# Side-chain swaps in a minibinder against a DUF59 protein

The target is a DUF59 domain-containing protein from Phycisphaerae, possibly one domain of a longer chain.

Target sequence: MTTIDTDALRDRVIAAIKTVKDPEIPVNLYDLGLIYELDINEQGEVHVTMTLTTPNCPVADALPSSVKEAVRQVDGVSKAAVELTWEPAWSPERLSEDGRAAMDMMGIDAANPSAGAKFTGLSVGRTPGSRRPGRG

Its site combines acidic and hydrophobic loop residues with a methionine-rich helical stretch. The binder, 73 residues in three helices, meets it mainly through helix 3.

Starting binder: SSEIVSLAERVLKYIKDNNVDVPPKLIERLERRAERIRNGDGDDGSDSEEDERELWYLIVKVALYIKEKLKSQ

A model of the two together, with the target as the first chain:
């Protein structure tokens, strides 16, 4: 009797979803916060609930199909289903850790958009890509 | 008229100053959404919320791309 380790399967499913990129720019859908839920049962059935940024986009079907196919190819997945929703509406609070780090690097407070509009390119360490001492 | 418009303008300036290879259509969408919000089109609530959400999403999309380009060696 083979017991599916759903935590390990979940990690592989997330990795597969990260291979699916936005069609306009090479950033993955998971880091964008478009995956609302991942339900995985002991039988390896995966149900993905996701959203899109433009509900009237002509490519609305292409991204869910790409996610479904990526998940279907994961070892241990017996069934993959993708549900598209626009409720709740997407918000920057849904960003992954990497997505939030990118906003912090640009000096943008996604949790409080009104207060975060100070500088672009200023990170908490002042150096988003080079070492930079605080020398006077 | 809001801080999100200022954020969009700073992102656009960063792209230009650093020659980040962002598709021109995304730049146009970012500019157009920011301009709609600045002019107050659809500020009766529902259109305004949607415009701001879409501008936030464009900002996030571009910011993630910029981070990938700036990845600390």
């Amino acid at each position: 009797m083979t017991t599916i380790d759903t935590d390990a399967l979940r990690d592989r499913v997330i990795a597969a979803i990260k291979t699916v990129k936005d069609p306009e720019i090479p950033v993955n859908l998971y880091d964008l916060g478009l995956i609302y839920e991942l339900d995985i049962n002991e039988q390896g059935e995966v149900h993905v609930t996701m959203t899109l940024t433009t509900p009237n986009c002509p490519v609305a079907d292409a991204l869910p199909s790409s996610v479904k196919e990526a998940v279907r190819q994961v070892d241990g997945v017996s069934k993959a289903a993708v549900e598209l929703t626009w409720e709740p509406a997407w918000s920057p609070e849904r960003l992954s850790e990497d997505g939030r780090a990118a906003m912090d690097m640009m000096g943008i407070d996604a949790a409080n958009p009104s207060a975060g509009a100070k500088f672009t390119g200023l990170s908490v360490g002042r150096t988003p890509g080079s070492r930079r001492p605080g020398r006077g | 008229s809001s801080e999100i418009v200022s954020l969009a303008e700073r992102v656009l300036k960063y792209i230009k100053d650093n020659n980040v290879d962002v598709p021109p259509k995304l730049i146009e969408r970012l500019e157009r959404r920011a301009e709609r919000i600045r002019n107050g089109d659809g500020d009766d609530g529902s259109d305004s919320e949607e415009d701001e959400r879409e501008l936030w999403y464009l900002i996030v999309k571009v910011a993630l791309y910029i981070k990938e380009k700036l990845k600390s060696q």

All structures and outcomes here are computed, and none rests on a binding measurement. Each mutant is made from and compared with the parent sequence, meaning the best design up to that point.

## Val11→Ala/Asp41→Tyr/Lys67→Tyr

Binder Val11 in helix 1 rests against target Ile108, loop residue Asp41 has no lasting contact, and Lys67 in helix 3 meets target Ala102 and Met105. The swaps are expected to enhance affinity and are carried forward.

Tyr67 additionally covers target Asp98 and Ala101, Ala11 grazes target Met106, and Tyr41 stays uninvolved. A ring lying along the target helix plausibly helps, although its effect is not isolated.

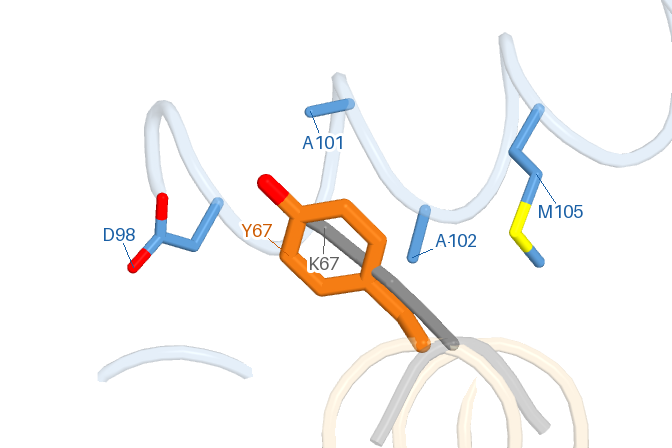
Lys67→Tyr, with the old side chain gray, the new one orange, and target Asp98, Ala101, Ala102 and Met105 blue. Dashes in these pictures mark polar contacts in a single prediction; the description keeps to bonds found in a majority of the models.

## Ala11→Asp

Binder Ala11 makes only glancing contact with target Met106. Predicted affinity is about unchanged, so the parent sequence stays. Asp11 brushes target Ile108, and binder Arg10 gains a hydrogen bond to the target Gly107 backbone. The position seems peripheral enough to tolerate charge.

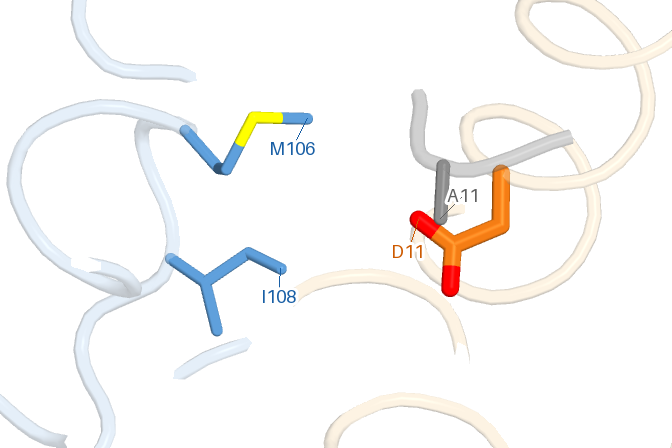
Ala11→Asp beside target Met106 and Ile108.

## Arg10→Gln/Leu64→Arg

Binder Arg10 in helix 1 has no consistent partner, whereas Leu64 in helix 3 sits among target Val27, Asp31, Leu32, Gly99 and Ala102. The result is a large predicted loss, and the mutant cannot be placed reliably on the target. Burying a charge in a mostly nonpolar pocket is the likely cause, though the Arg10 swap may contribute.

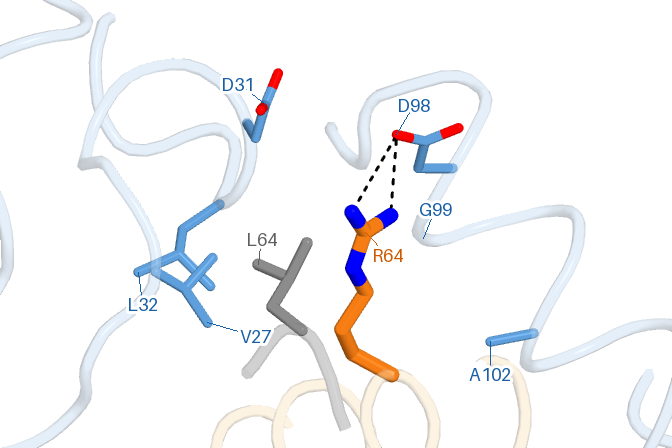
Leu64→Arg among target Val27, Asp31, Leu32, Asp98, Gly99 and Ala102.

## Val60→Ala

Binder Val60, in helix 3, touches target Trp90, Leu95 and Met103. With alanine the modelled interaction gets stronger, and the swap is kept. Ala60 retains only target Leu95, while binder Lys61 gains contact with target Leu32. Removing a branched side chain may let the helix settle more comfortably.

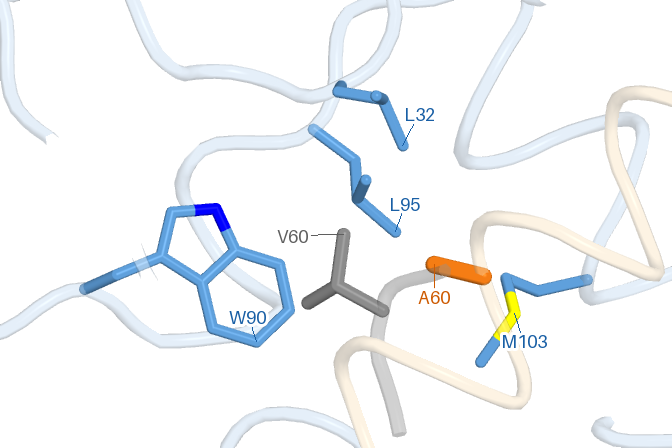
Val60→Ala facing target Leu32, Trp90, Leu95 and Met103.

## Leu7→Glu/Ile66→Leu/Tyr67→Pro

Binder Leu7 in helix 1 contacts target Ile108. In helix 3, Ile66 meets target Met105 and Met106, and Tyr67 spans target Asp98, Ala101, Ala102 and Met105. This mutant is far inferior by the score.

Pro67 keeps only target Ala102, Leu66 keeps only target Met106, and Glu7 sets a charge against target Ile108. Proline also lacks the amide hydrogen a helix uses, making it the main suspect, but the three effects cannot be separated.

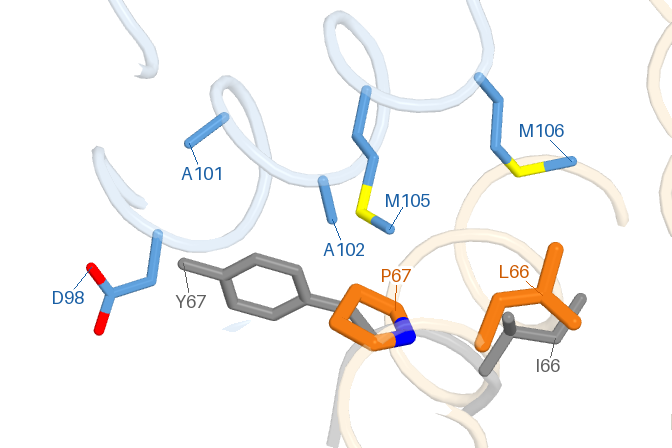
Tyr67→Pro and Ile66→Leu with target Asp98, Ala101, Ala102, Met105 and Met106.

## Tyr57→Asn

From helix 3, binder Tyr57 reaches target Leu32, Thr53 and Trp90. The swap is expected to reduce affinity and is dropped. Asn57 still meets target Thr53 and Trp90 but loses Leu32, probably giving up the ring's packing with nothing in return.

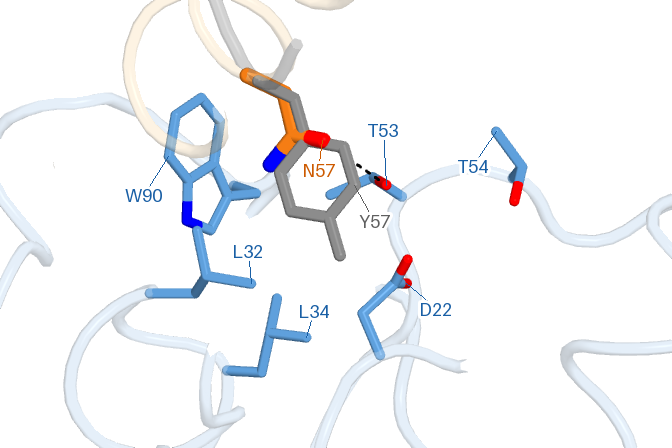
Tyr57→Asn near target Leu32, Leu34, Thr53 and Trp90.

## Glu3→Tyr/Leu7→Ala/Tyr14→Phe/Glu68→Tyr

In binder helix 1, Glu3 has no stable contact, Leu7 touches target Ile108, and Tyr14 skims target Met106. Glu68 in helix 3 lies near the like charges of target Asp31 and Asp98. Together the swaps give a predicted gain and enter the parent sequence.

Tyr3 hydrogen-bonds to the target Asp109 backbone, Ala7 keeps target Ile108, and Phe14 lies against target Met105 and Met106. Tyr68 hydrogen-bonds to target Asp31. Relieved repulsion and better nonpolar packing are both plausible, and no single swap can claim the credit.

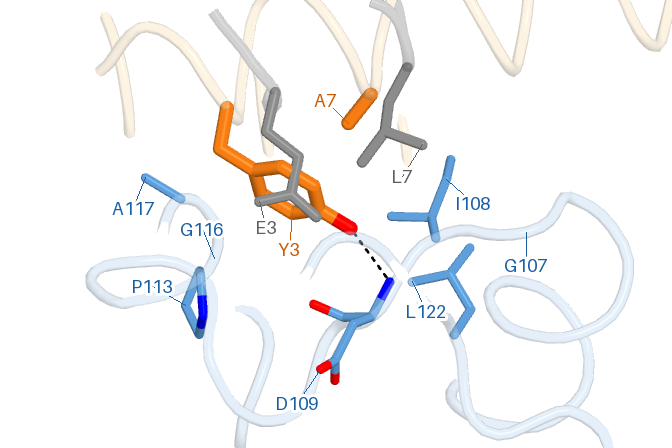
Glu3→Tyr and Leu7→Ala near target Gly107, Ile108, Asp109 and Pro113.

## Leu64→Gln/Lys71→Tyr

Binder Leu64 occupies the pocket around target Val27, Leu32 and Ala102, while Lys71, late in helix 3, just reaches target Asp98. The modelled interaction gets much weaker.

Gln64 hydrogen-bonds to the target Asp31 backbone but loses Ala102, and Tyr71 finds no lasting partner. Binder Tyr67 also loses target Asp98 and Ala101. The new bond apparently cannot repay the disturbed packing.

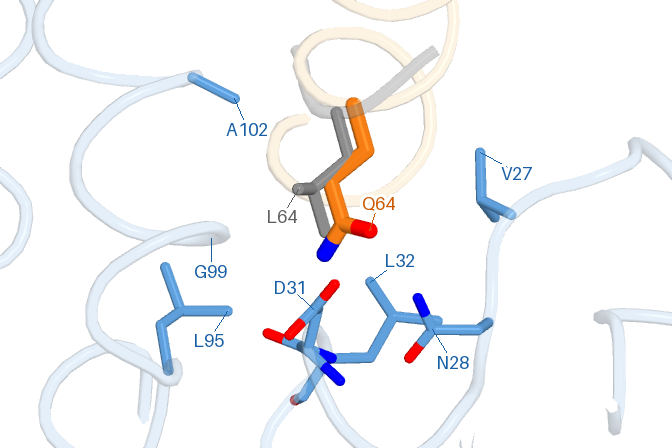
Leu64→Gln with target Val27, Asp31, Leu32, Gly99 and Ala102.

## Ala7→Arg

Binder Ala7 sits against target Ile108. Arginine is expected to hurt, so alanine stays. Arg7 keeps that contact and adds a hydrogen bond to the target Gly107 backbone, so the contacts do not explain the loss. Confining a long, charged chain beside a hydrophobic residue may be costly.

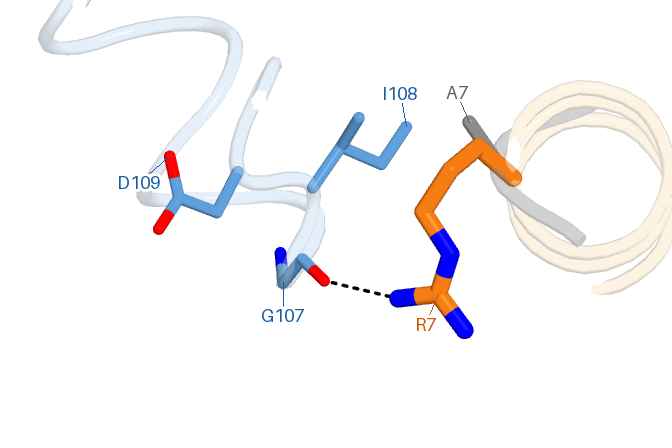
Ala7→Arg beside target Gly107, Ile108 and Asp109.

## Tyr57→Gln

Binder Tyr57 now touches target Leu32, Leu34, Thr53 and Trp90. The mutant is about level by the score, and tyrosine is retained.

Gln57 loses both leucines but hydrogen-bonds to the target Thr53 backbone, and binder Lys61 also bonds to that threonine. One methylene longer than asparagine, glutamine seems able to reach a polar partner that offsets the lost packing.

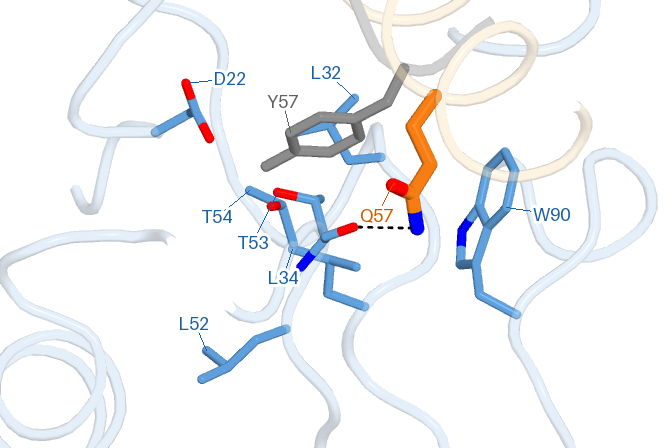
Tyr57→Gln near target Leu32, Leu34, Thr53 and Trp90.

## Ala63→Gly

Binder Ala63, in helix 3, lies against target Ala102 and Met103. The modelled interaction hardly changes, and the parent sequence stands. Gly63 only skims target Ala102, Met105 and Met106, while binder Ala11 gains packing against Met106. The methyl group appears to contribute little overall.

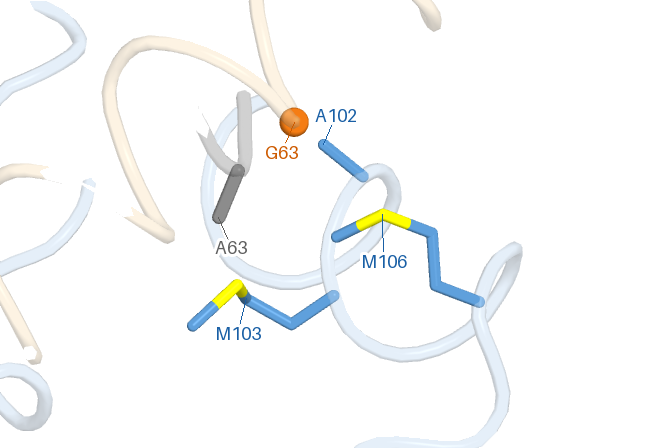
Ala63→Gly opposite target Ala102, Met103 and Met106.

## Phe14→Met/Ala63→Arg

Binder Phe14 covers target Met105 and Met106, and Ala63 faces target Ala102 and Met103. These swaps are expected to reduce affinity sharply, and no dependable binding arrangement emerges. Arginine probably cannot fit where the helices approach so closely, although losing the Phe14 ring may also matter.

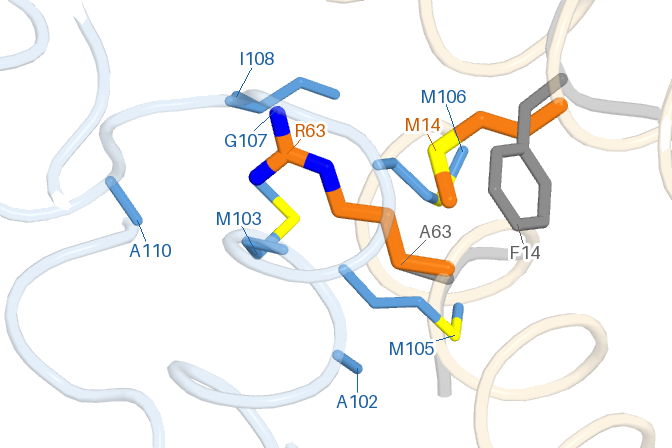
Ala63→Arg and Phe14→Met, laid onto the parent sequence's pose, with target Ala102, Met103, Met105 and Met106.

## Trp56→Ile

Binder Trp56, in helix 3, stretches across target Trp90, Pro92, Met103, Ile108 and Pro113. Isoleucine brings a predicted loss. Ile56 reaches only target Trp90 and Pro92, and binder Arg10 loses target Ile108. Hydrophobicity alone seems insufficient without the breadth of the indole ring.

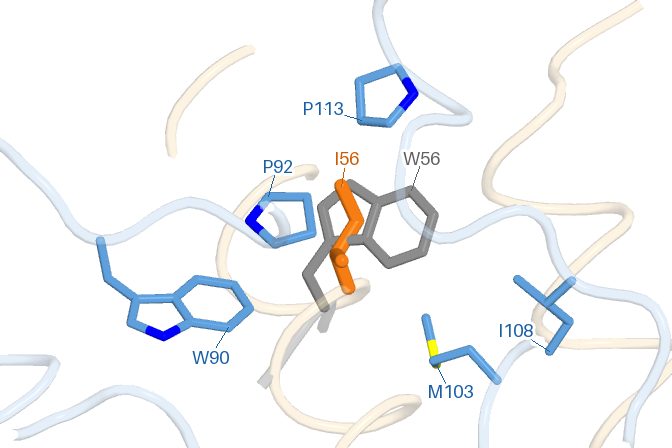
Trp56→Ile among target Trp90, Pro92, Met103, Ile108 and Pro113.

## Leu64→Gln

Here binder Leu64, which contacts target Val27, Asp31, Leu32, Gly99 and Ala102, is changed alone. The modelled interaction gets weaker.

Gln64 holds only target Val27 and Asp31, and binder Tyr67 loses target Asp98, suggesting that the pocket prefers a nonpolar occupant. The loss is smaller than with Lys71→Tyr included, so that swap probably added its own cost.

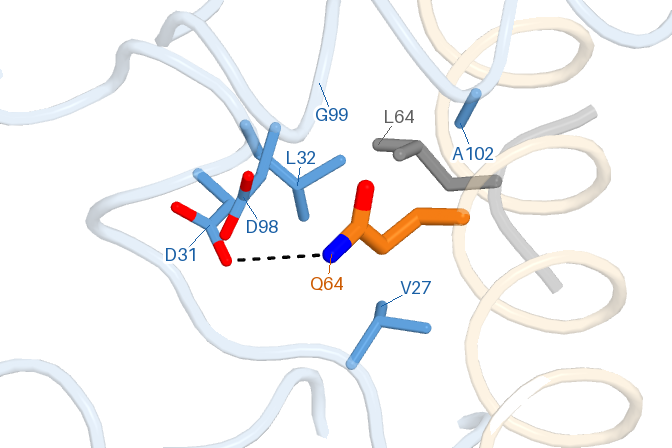
Leu64→Gln amid target Val27, Asp31, Leu32, Asp98, Gly99 and Ala102.

## Leu26→Ala/Ile66→Val

Binder Leu26 in helix 2 touches target Glu24 and Ile25, and Ile66 now touches only target Met105. The pair is expected to help and is adopted.

Ala26 keeps target Ile25, while Val66 meets target Met105 and Met106. Binder Ala11 also gains that Met106 contact, and Arg10 bonds to the target Gly107 backbone. Smaller side chains may let the bundle seat better, though either swap could be responsible.

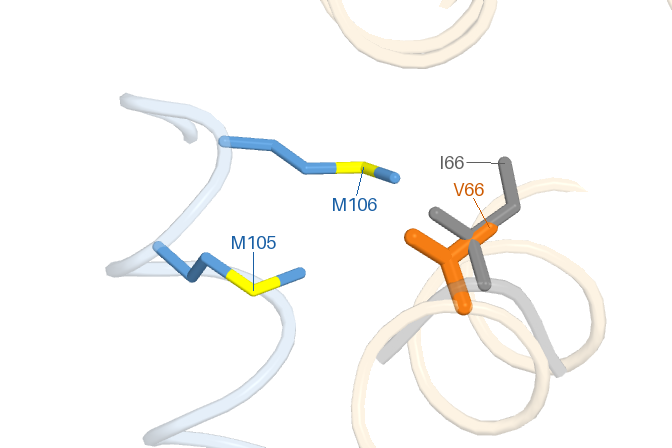
Ile66→Val beside target Met105 and Met106.

## Ser1→Ala/Phe14→Trp/Ala63→Ile/Leu64→Phe

Binder Ser1, at the chain's start, has no regular partner. Phe14 meets target Met105 and Met106, Ala63 meets target Ala102 and Met106, and Leu64 fills its pocket by target Leu32. The predicted loss is large, and the mutant is discarded.

Ala1 stays free, Trp14 keeps both methionines, and Ile63 adds target Met103 and Ile108, but Phe64 loses target Leu32 and Ala102. The combined bulk may wedge the surfaces apart.

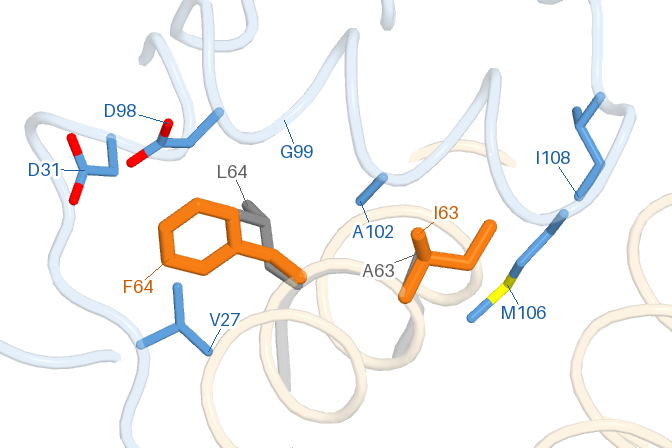
Leu64→Phe and Ala63→Ile with target Val27, Asp31, Ala102, Met106 and Ile108.

## The resulting design

The best design is the parent sequence after Leu26→Ala/Ile66→Val. It also carries Glu3→Tyr/Leu7→Ala/Val11→Ala/Tyr14→Phe/Asp41→Tyr/Val60→Ala/Lys67→Tyr/Glu68→Tyr. It is far superior to the start by the score, and its interface is predicted with confidence.

Final binder: SSYIVSAAERALKFIKDNNVDVPPKAIERLERRAERIRNGYGDDGSDSEEDERELWYLIAKVALYVYYKLKSQ

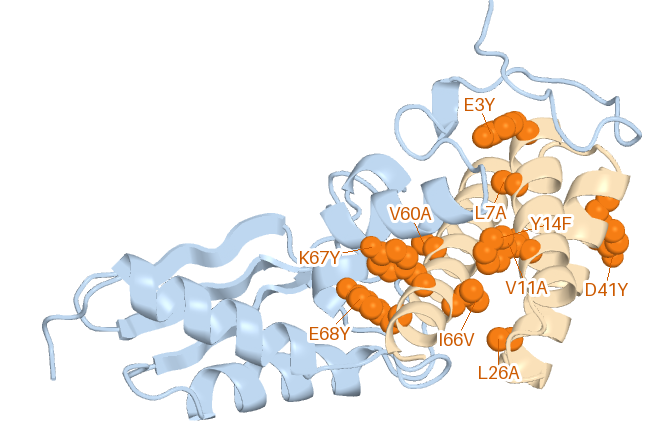
The whole final complex, with the target pale blue, the binder pale orange, and side chains that differ from the start as orange spheres.

## What this target wants

The predictions favor an interface carried by binder helix 3, with a broad aromatic at 56 and leucine at 64. Position 57 accepts tyrosine for packing or glutamine for hydrogen bonding. Between these anchors, small residues fare best: alanine at 60, and alanine or glycine at 63.

Around that core, the favored combinations put binder Tyr67 along the target helix, Phe14 and Val66 on target Met105 and Met106, and neutral Tyr68 by target Asp31 and Asp98. They also include binder Tyr3, Ala7 and Ala26, though all these residues arrived in groups. Binder Lys61 forms salt bridges with target Asp22 and Glu24, and binder Arg29 with the latter; neither was varied.

The predictions argue against isoleucine at binder position 56, asparagine at 57, glutamine at 64 and arginine at 7. Combined swaps also caution against bulk at 63, arginine or phenylalanine at 64, and proline within helix 3. On this surface, modelled affinity appears to depend more on fit than on added contacts.